Designing a minibinder for a JAB1/MPN/MOV34 metalloenzyme domain

The target is a JAB1/MPN/MOV34 metalloenzyme domain-containing protein from Planctomycetota.

Target sequence: MIQPIPKPAPVRERDKEAKQVGIVYDDATLVFVHERVLEEILDYSEQDATRELGGFLVGGVYVDSREYVEIAHYVPAVDVKSRAASLTFTHETWAAMTREVQRRYPEDMVVGWHHTHPNFGVFLSGYDLFVHKNFFSEPWQVAMVVDPQRTEFGFFQWRCGEIVDCGFVCVRDGGHGAAEPAECSGDKVD

Starting binder sequence: MTKEEFMEDRKQIIQDLLNIMGKTAEEVREEILDLLDLYLIEHPTEENIENKKQFLESELYKKYFE

Folding the sequences together gives this model.
Amino acid sequence: MIQPIPKPAPVRERDKEAKQVGIVYDDATLVFVHERVLEEILDYSEQDATRELGGFLVGGVYVDSREYVEIAHYVPAVDVKSRAASLTFTHETWAAMTREVQRRYPEDMVVGWHHTHPNFGVFLSGYDLFVHKNFFSEPWQVAMVVDPQRTEFGFFQWRCGEIVDCGFVCVRDGGHGAAEPAECSGDKVD
Amino acid sequence: MTKEEFMEDRKQIIQDLLNIMGKTAEEVREEILDLLDLYLIEHPTEENIENKKQFLESELYKKYFE
Repeated sequence: MIQPIPKPAPVRERDKEAKQVGIVYDDATLVFVHERVLEEILDYSEQDATRELGGFLVGGVYVDSREYVEIAHYVPAVDVKSRAASLTFTHETWAAMTREVQRRYPEDMVVGWHHTHPNFGVFLSGYDLFVHKNFFSEPWQVAMVVDPQRTEFGFFQWRCGEIVDCGFVCVRDGGHGAAEPAECSGDKVD
Repeated sequence: MTKEEFMEDRKQIIQDLLNIMGKTAEEVREEILDLLDLYLIEHPTEENIENKKQFLESELYKKYFE
């Protein structure tokens, strides 16, 4: 069980550089996503609306007055060996992505996953719920779903042992030596 | 996970893939089998191995894939 590390939230005294989107629950882990990462995921999701895409959300779990998860990077699932080039994470794909996260971000961890629902809507299917329950079972791990054809996205988190849709905080400029912040573009939460 | 929970999860997965996501029965069968393989590689308990065997022999599997 990973213990959260004390770290000032990326939006300390400067609330105006952060935007809360959707319903944030007081009894669940607070979700932070950097605007550059959110934009990267949305751009990736739009690259191919003819099939389902996905990847890992990378960052850390911390505490500053309350537990929060920080989504600081994204590692897309590359289809190096797939029967139908489908979303389904085979063991080989899973292992390859895990190695890539360790290589690129050795001080971070997988904090969740992302996938697309081209014109299917923003929800967790039975397949997705099974994946989340069995492979992303830490209370701070989240799921992100993007429908690139409907231009909608949302996050899902553990809350009191259930998986629910949730809000998040979009952060400009990452909180460490970042360039001038860009305005958050991810205003919708389903 | 208990056998009952496992079978209900399988049923929900099959129904969502067929009815909401519009996949063919063959596509759903392939995805279910891939997920089971991943699941057992990552969670190789005797209970899970037995749940897979019981699913593949179940009336649920036969109904959708045979």

All structures and effects on binding described here are computed predictions rather than measurements.

If the binder carried methionine 21 to phenylalanine and glutamate 42 to tyrosine, would it bind the target more strongly?

Result: Yes, predicted binding is much stronger, and this candidate replaces the starting design as the reference. In the binder's first helix, Met21 touches only the target's Phe120, whereas Phe21 also reaches His117, Phe123 and Ser125. In the second helix, Tyr42 keeps the contact Glu42 makes with the target's Phe135 and adds Trp94. Both new rings meet aromatic surfaces and probably bury more of them, though their separate contributions are unknown.

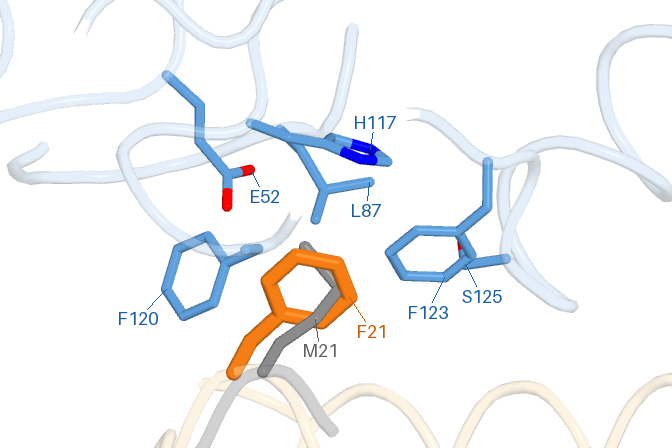
Methionine 21 to phenylalanine near the target's His117, Phe120, Phe123 and Ser125, with the old side chain in gray, the new one in orange and target residues in blue. The close-ups each come from a single predicted structure, whose polar contacts are dashed; the description keeps to bonds found in a majority of the models.

Does leucine 17 to aspartate, in the binder's first helix, improve complementarity with the target?

Result: Yes, predicted binding improves, and the candidate becomes the reference. Leucine and aspartate both only graze the target's Tyr127, so their contacts do not explain the gain. The binder's Gln12 now rests against the target's Gly126, which may reflect a small shift in how the helix sits.

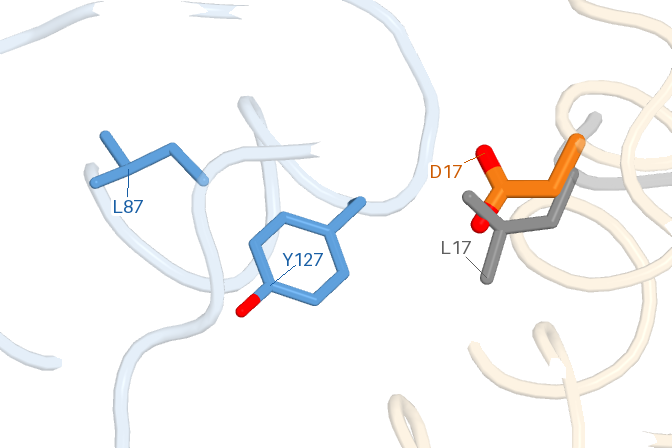
Leucine 17 to aspartate, with the target's Leu87 and Tyr127.

Would changing isoleucine 13 to alanine and phenylalanine 21 to tryptophan hurt the binder's grip?

Result: Yes, the modelled grip is far weaker, and the reference stays. Ile13 lies against the target's Gly126, Tyr127 and Phe130, but the short alanine reaches only Gly126. Trp21, despite its larger ring, loses the target's His117 and Phe120 while keeping Phe123 and Ser125. The binder's Met1, Asp9 and Gln12 also lose contacts, while its Phe6 and His43 gain some. Either change could be responsible, since both give up aromatic partners.

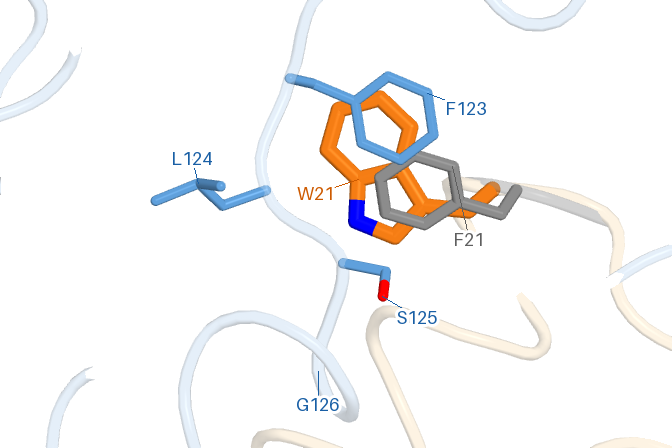
Phenylalanine 21 to tryptophan, with the old binder laid onto the new pose and the target's Phe123, Leu124, Ser125 and Gly126.

With leucine 38 changed to alanine, would the binder hold the target more tightly?

Result: No, binding is predicted to weaken, so the change is dropped. From the second helix, Leu38 nestles among the target's Phe89, His91, Trp94 and Phe135. Alanine loses all of these and touches only the target's Thr90. Its methyl group seems too small to fill this largely hydrophobic hollow.

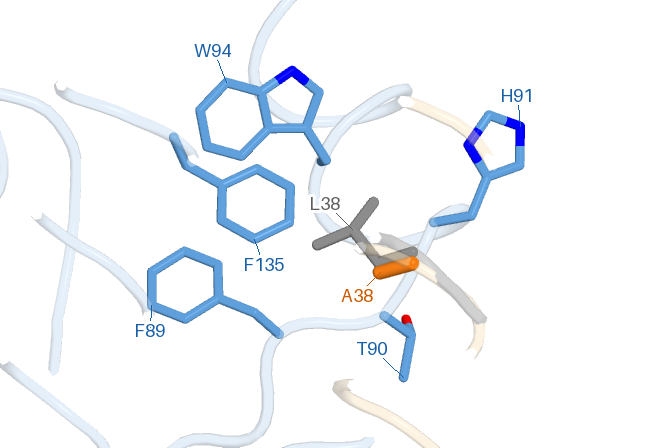
Leucine 38 to alanine, with the target's Phe89, Thr90, His91, Trp94 and Phe135.

Do phenylalanine 21 to aspartate and isoleucine 41 to serine make the binder a better match for the target?

Result: No, predicted binding is much worse, and neither change is kept. The reference has Phe21 in the target's patch around Phe120 and Phe123, and Ile41 against the target's His91. The candidate cannot be placed reliably, so its contacts are unknown. Losing nonpolar surface on both helices is a plausible cause, and Asp21 might also be repelled by the target's nearby Glu52.

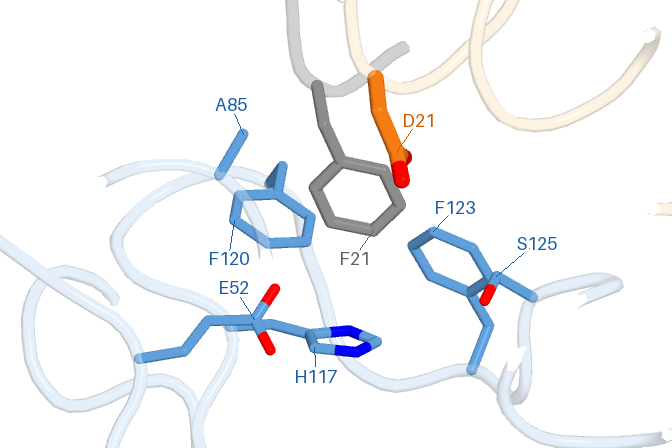
Phenylalanine 21 to aspartate, with target residues including Glu52, His117, Phe120 and Phe123.

Would aspartate 16 to tryptophan, together with lysine 23 to alanine, loosen the binder's hold?

Result: Yes, the computed hold weakens sharply, and the reference stands. Asp16 in the first helix hydrogen bonds to the backbone of the target's Gly126, while Lys23, in a binder loop, only brushes the target's Glu52 and Ser86. Again no trustworthy arrangement of the complex emerges. The likelier cause is the bulky tryptophan, which cannot accept a hydrogen bond as a carboxylate does, but it is not tested alone.

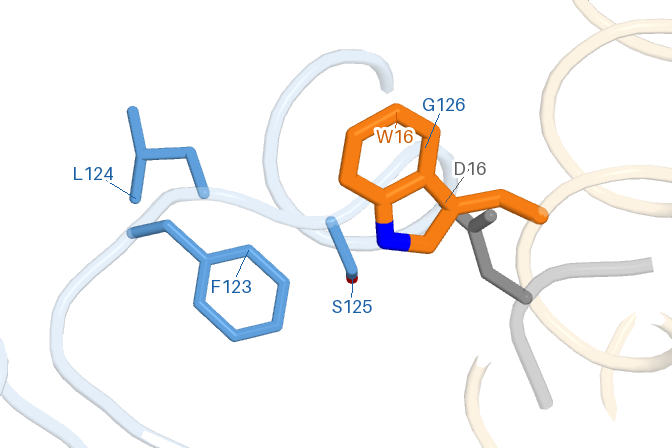
Aspartate 16 to tryptophan, with the target's Phe123, Leu124, Ser125 and Gly126.

If the binder carried aspartate 17 to serine and glutamate 30 to alanine, would binding get stronger?

Result: No, it is expected to stay about the same, and the reference is retained. Ser17 gives up the faint contact with the target's Tyr127, and Ala30, in the second helix, gives up a salt bridge to the target's Arg83. Neither finds a consistent new partner. Unless the changes offset each other, that salt bridge adds little and position 17 does not need a charge.

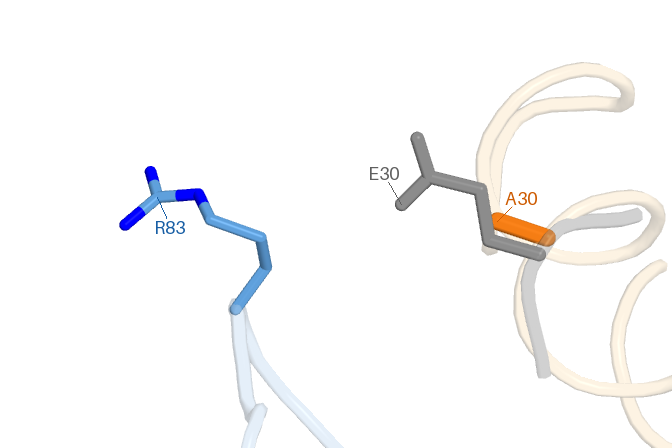
Glutamate 30 to alanine, with the target's Arg83.

Do leucine 35 to isoleucine and leucine 38 to isoleucine improve the binder's fit?

Result: No, modelled binding falls steeply, and both leucines stay. Ile35 still meets the target's Tyr127 and Phe130. Ile38 keeps the target's Phe89 and Phe135 but loses His91 and Trp94, and the binder's Ile41 and Tyr42 lose His91 and Trp94 respectively. Isoleucine is the same size as leucine but branches closer to the backbone, which suggests that shape matters here. The lost contacts point to position 38, without clearing position 35.

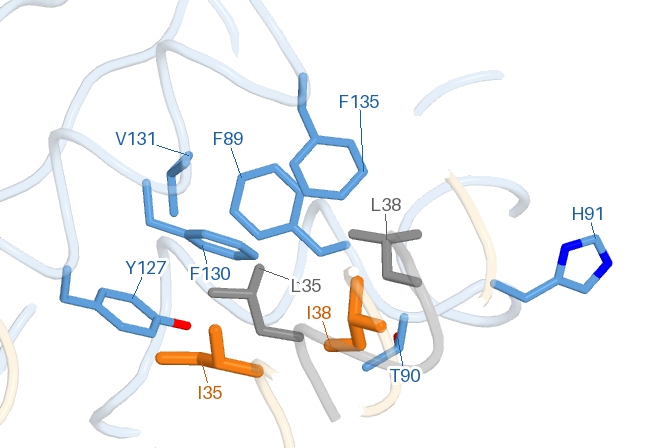
Leucine 35 and leucine 38 to isoleucine, with target residues including Phe89, His91, Tyr127, Phe130 and Phe135.

Would the leucine 38 to aspartate variant hurt the binder's grip?

Result: Yes, a large loss is predicted, and the change is set aside. Asp38 touches the target's Phe89 and Thr90 and hydrogen bonds to the Thr90 backbone, but abandons His91, Trp94 and Phe135. The binder's Tyr42 also loses Trp94, and its Met1 loses the target's Phe130. The new bond apparently cannot repay the lost packing and the cost of placing a charge among aromatic rings.

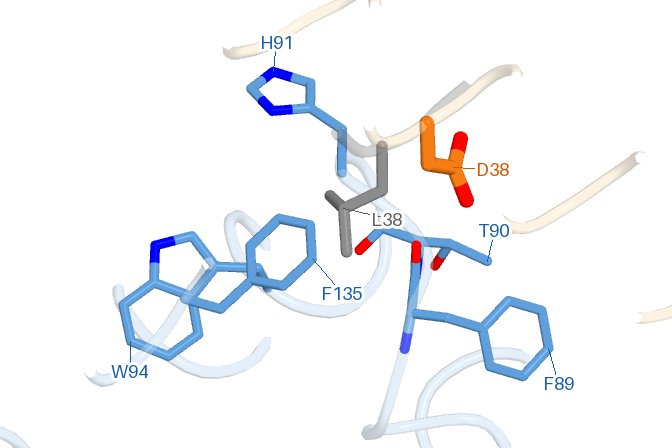
Leucine 38 to aspartate, with the target's Phe89, Thr90, His91, Trp94 and Phe135.

Would a binder with isoleucine 20 to leucine and tyrosine 39 to serine bind more strongly?

Result: No, computed binding is far weaker, so the reference is unchanged. Leu20 preserves the first helix's contact with the target's Phe123. On the second helix, Tyr39 spans the target's Phe130, Asn134 and Phe135, whereas Ser39 reaches only Phe130. The binder's Met1 and Asp9 also come away from Phe130, and Asp9 loses its salt bridge to the target's Lys133. Removing the ring is the more likely cause, although Leu20 may contribute.

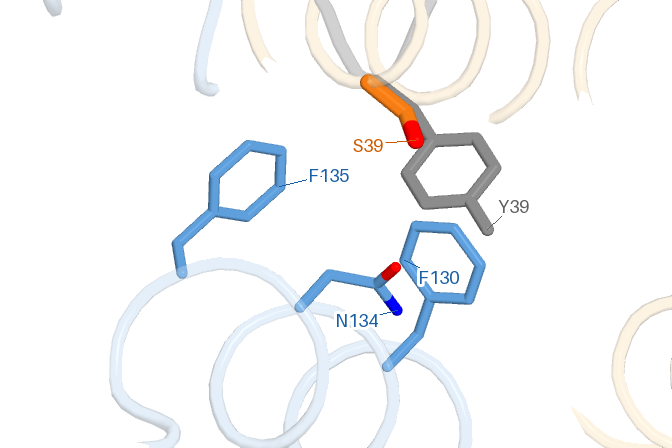
Tyrosine 39 to serine, with the target's Phe130, Asn134 and Phe135.

Does isoleucine 13 to leucine make the binder more complementary to the target?

Result: No, predicted binding worsens greatly, and Ile13 is kept. Leucine still touches the target's Gly126 and Tyr127 but misses Phe130, as do the binder's Met1 and Asp9. A new contact between the binder's Leu35 and the target's Val131 does not compensate. The earlier candidate with Ala13 also lost Phe130, so isoleucine's shape probably helps seat the first helix against that ring.

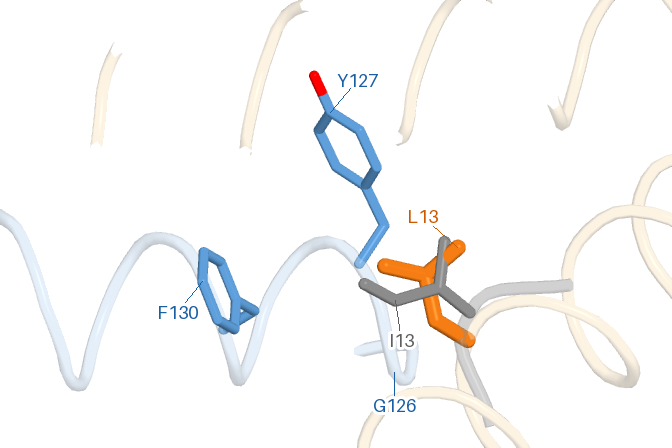
Isoleucine 13 to leucine, with the target's Gly126, Tyr127 and Phe130.

Would glutamate 30 to serine and leucine 38 to tyrosine weaken the binder's hold?

Result: Yes, the modelled hold weakens, and neither change goes forward. Ser30 replaces the salt bridge to the target's Arg83 with a hydrogen bond. Tyr38 keeps the target's His91, Trp94 and Phe135 and hydrogen bonds to Trp94, but trades Phe89 for Thr90, while the binder's Tyr42 loses Trp94. Since an earlier candidate tolerated losing Glu30, the tyrosine is the likelier cause, perhaps because it crowds its neighbor.

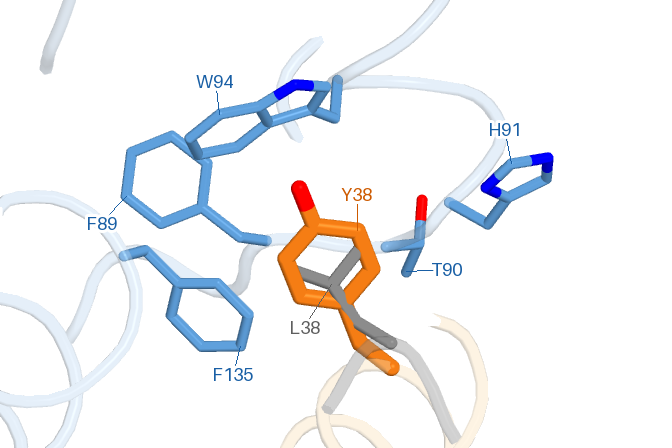
Leucine 38 to tyrosine, with the target's Phe89, Thr90, His91, Trp94 and Phe135.

If the binder carried arginine 10 to leucine and tyrosine 39 to phenylalanine, would its binding get stronger?

Result: Yes, it is predicted to strengthen, and this candidate becomes the reference. In the first helix, Arg10 touches the target's Phe130, whereas Leu10 has no persistent partner on the target. Phe39 stays against the target's Phe130 and Asn134 but no longer meets Phe135. These contacts do not account for the gain. Shedding a charge and a hydroxyl may make this aromatic surface easier to bury, but neither change can be credited alone.

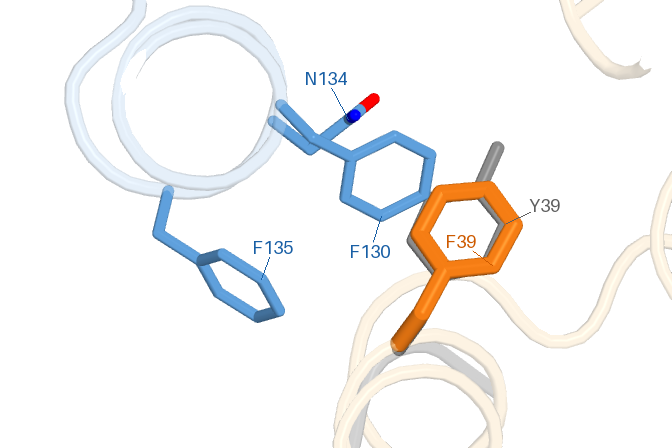
Tyrosine 39 to phenylalanine, with the target's Phe130, Asn134 and Phe135.

Do phenylalanine 21 to lysine and glutamate 31 to isoleucine improve complementarity at the interface?

Result: No, computed binding is essentially unchanged, and the reference stays. Lys21 keeps the target's Phe120 but loses His117, Phe123 and Ser125. It forms a salt bridge with the target's Glu52, as does the binder's Lys23. In the second helix, Ile31 touches the target's Tyr127 just as Glu31 does. The new charge pairs may offset the lost ring contacts, so position 21 need not be aromatic, at least alongside Ile31.

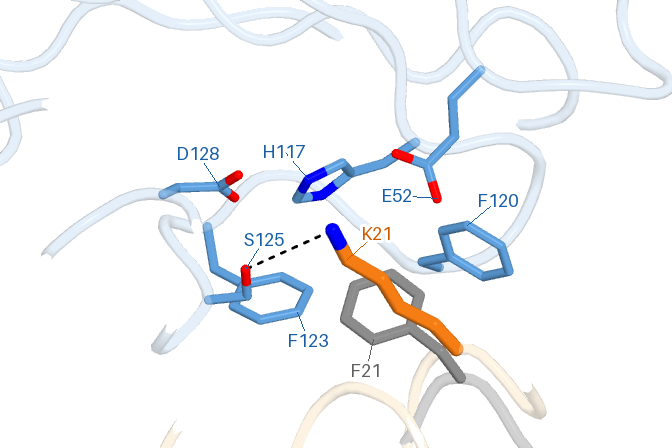
Phenylalanine 21 to lysine, with target residues including Glu52, His117, Phe120, Phe123 and Ser125.

Would the variant with phenylalanine 21 to tyrosine and leucine 35 to arginine hurt the binder's grip?

Result: No, predicted binding holds about steady, and the reference is retained. Tyr21 hydrogen bonds to the target's His117 and keeps Phe120 and Ser125, but loses Phe123. Arg35 keeps the target's Tyr127, loses Phe130, and hydrogen bonds to Thr88 and the Leu87 backbone. The binder's Glu31 shifts from Tyr127 to the target's Arg83, and its Gln12 leaves the target's Gly126. New polar bonds appear roughly to balance the lost packing.

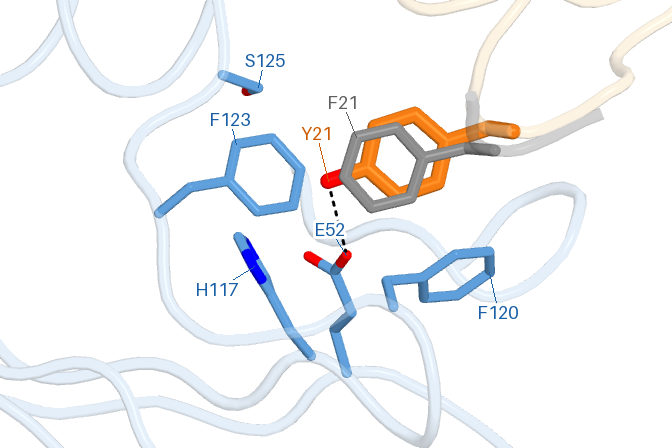
Phenylalanine 21 to tyrosine, with the target's Glu52, His117, Phe120, Phe123 and Ser125.

The best design overall carries arginine 10 to leucine, leucine 17 to aspartate, methionine 21 to phenylalanine, tyrosine 39 to phenylalanine and glutamate 42 to tyrosine. Its interface is modelled with confidence, and it is predicted to bind far better than the starting design.

Final binder sequence: MTKEEFMEDLKQIIQDDLNIFGKTAEEVREEILDLLDLFLIYHPTEENIENKKQFLESELYKKYFE

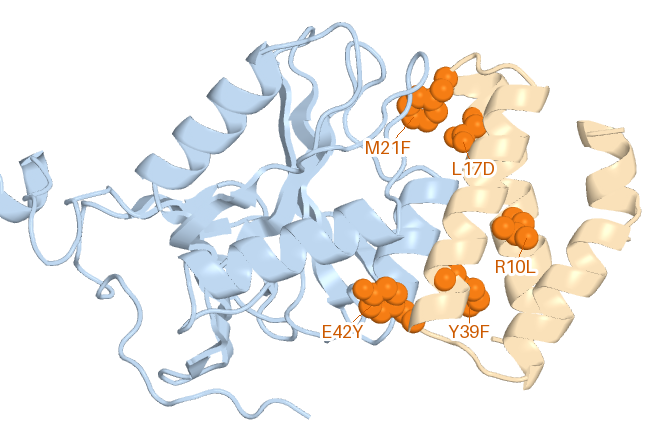
The whole final complex, with the target in pale blue, the binder in pale orange and side chains that differ from the start as orange spheres.

For this target, the predictions favor well-shaped nonpolar side chains against its aromatic surfaces. The clearest preferences are for the binder's Ile13 against the target's Tyr127 and Phe130, and the binder's Leu38 among the target's Phe89, His91, Trp94 and Phe135. Evidence from paired changes also favors rings at binder positions 39 and 42, near the target's Phe130 and Trp94 respectively. Binder position 21 suits phenylalanine, with tyrosine or lysine tolerated in candidates that add polar bonds. The binder's Asp16, bonded to the target's backbone, and Ile41, against the target's His91, seem worth keeping. Binder positions 17 and 30 appear more forgiving, though aspartate is favored over leucine at 17.

The predictions argue against a small, charged or bulky residue at binder position 38 and, less certainly, against serine at 39 and aspartate or tryptophan at 21. They also caution against treating leucine and isoleucine as interchangeable, or giving up close packing at position 38 for a hydrogen bond.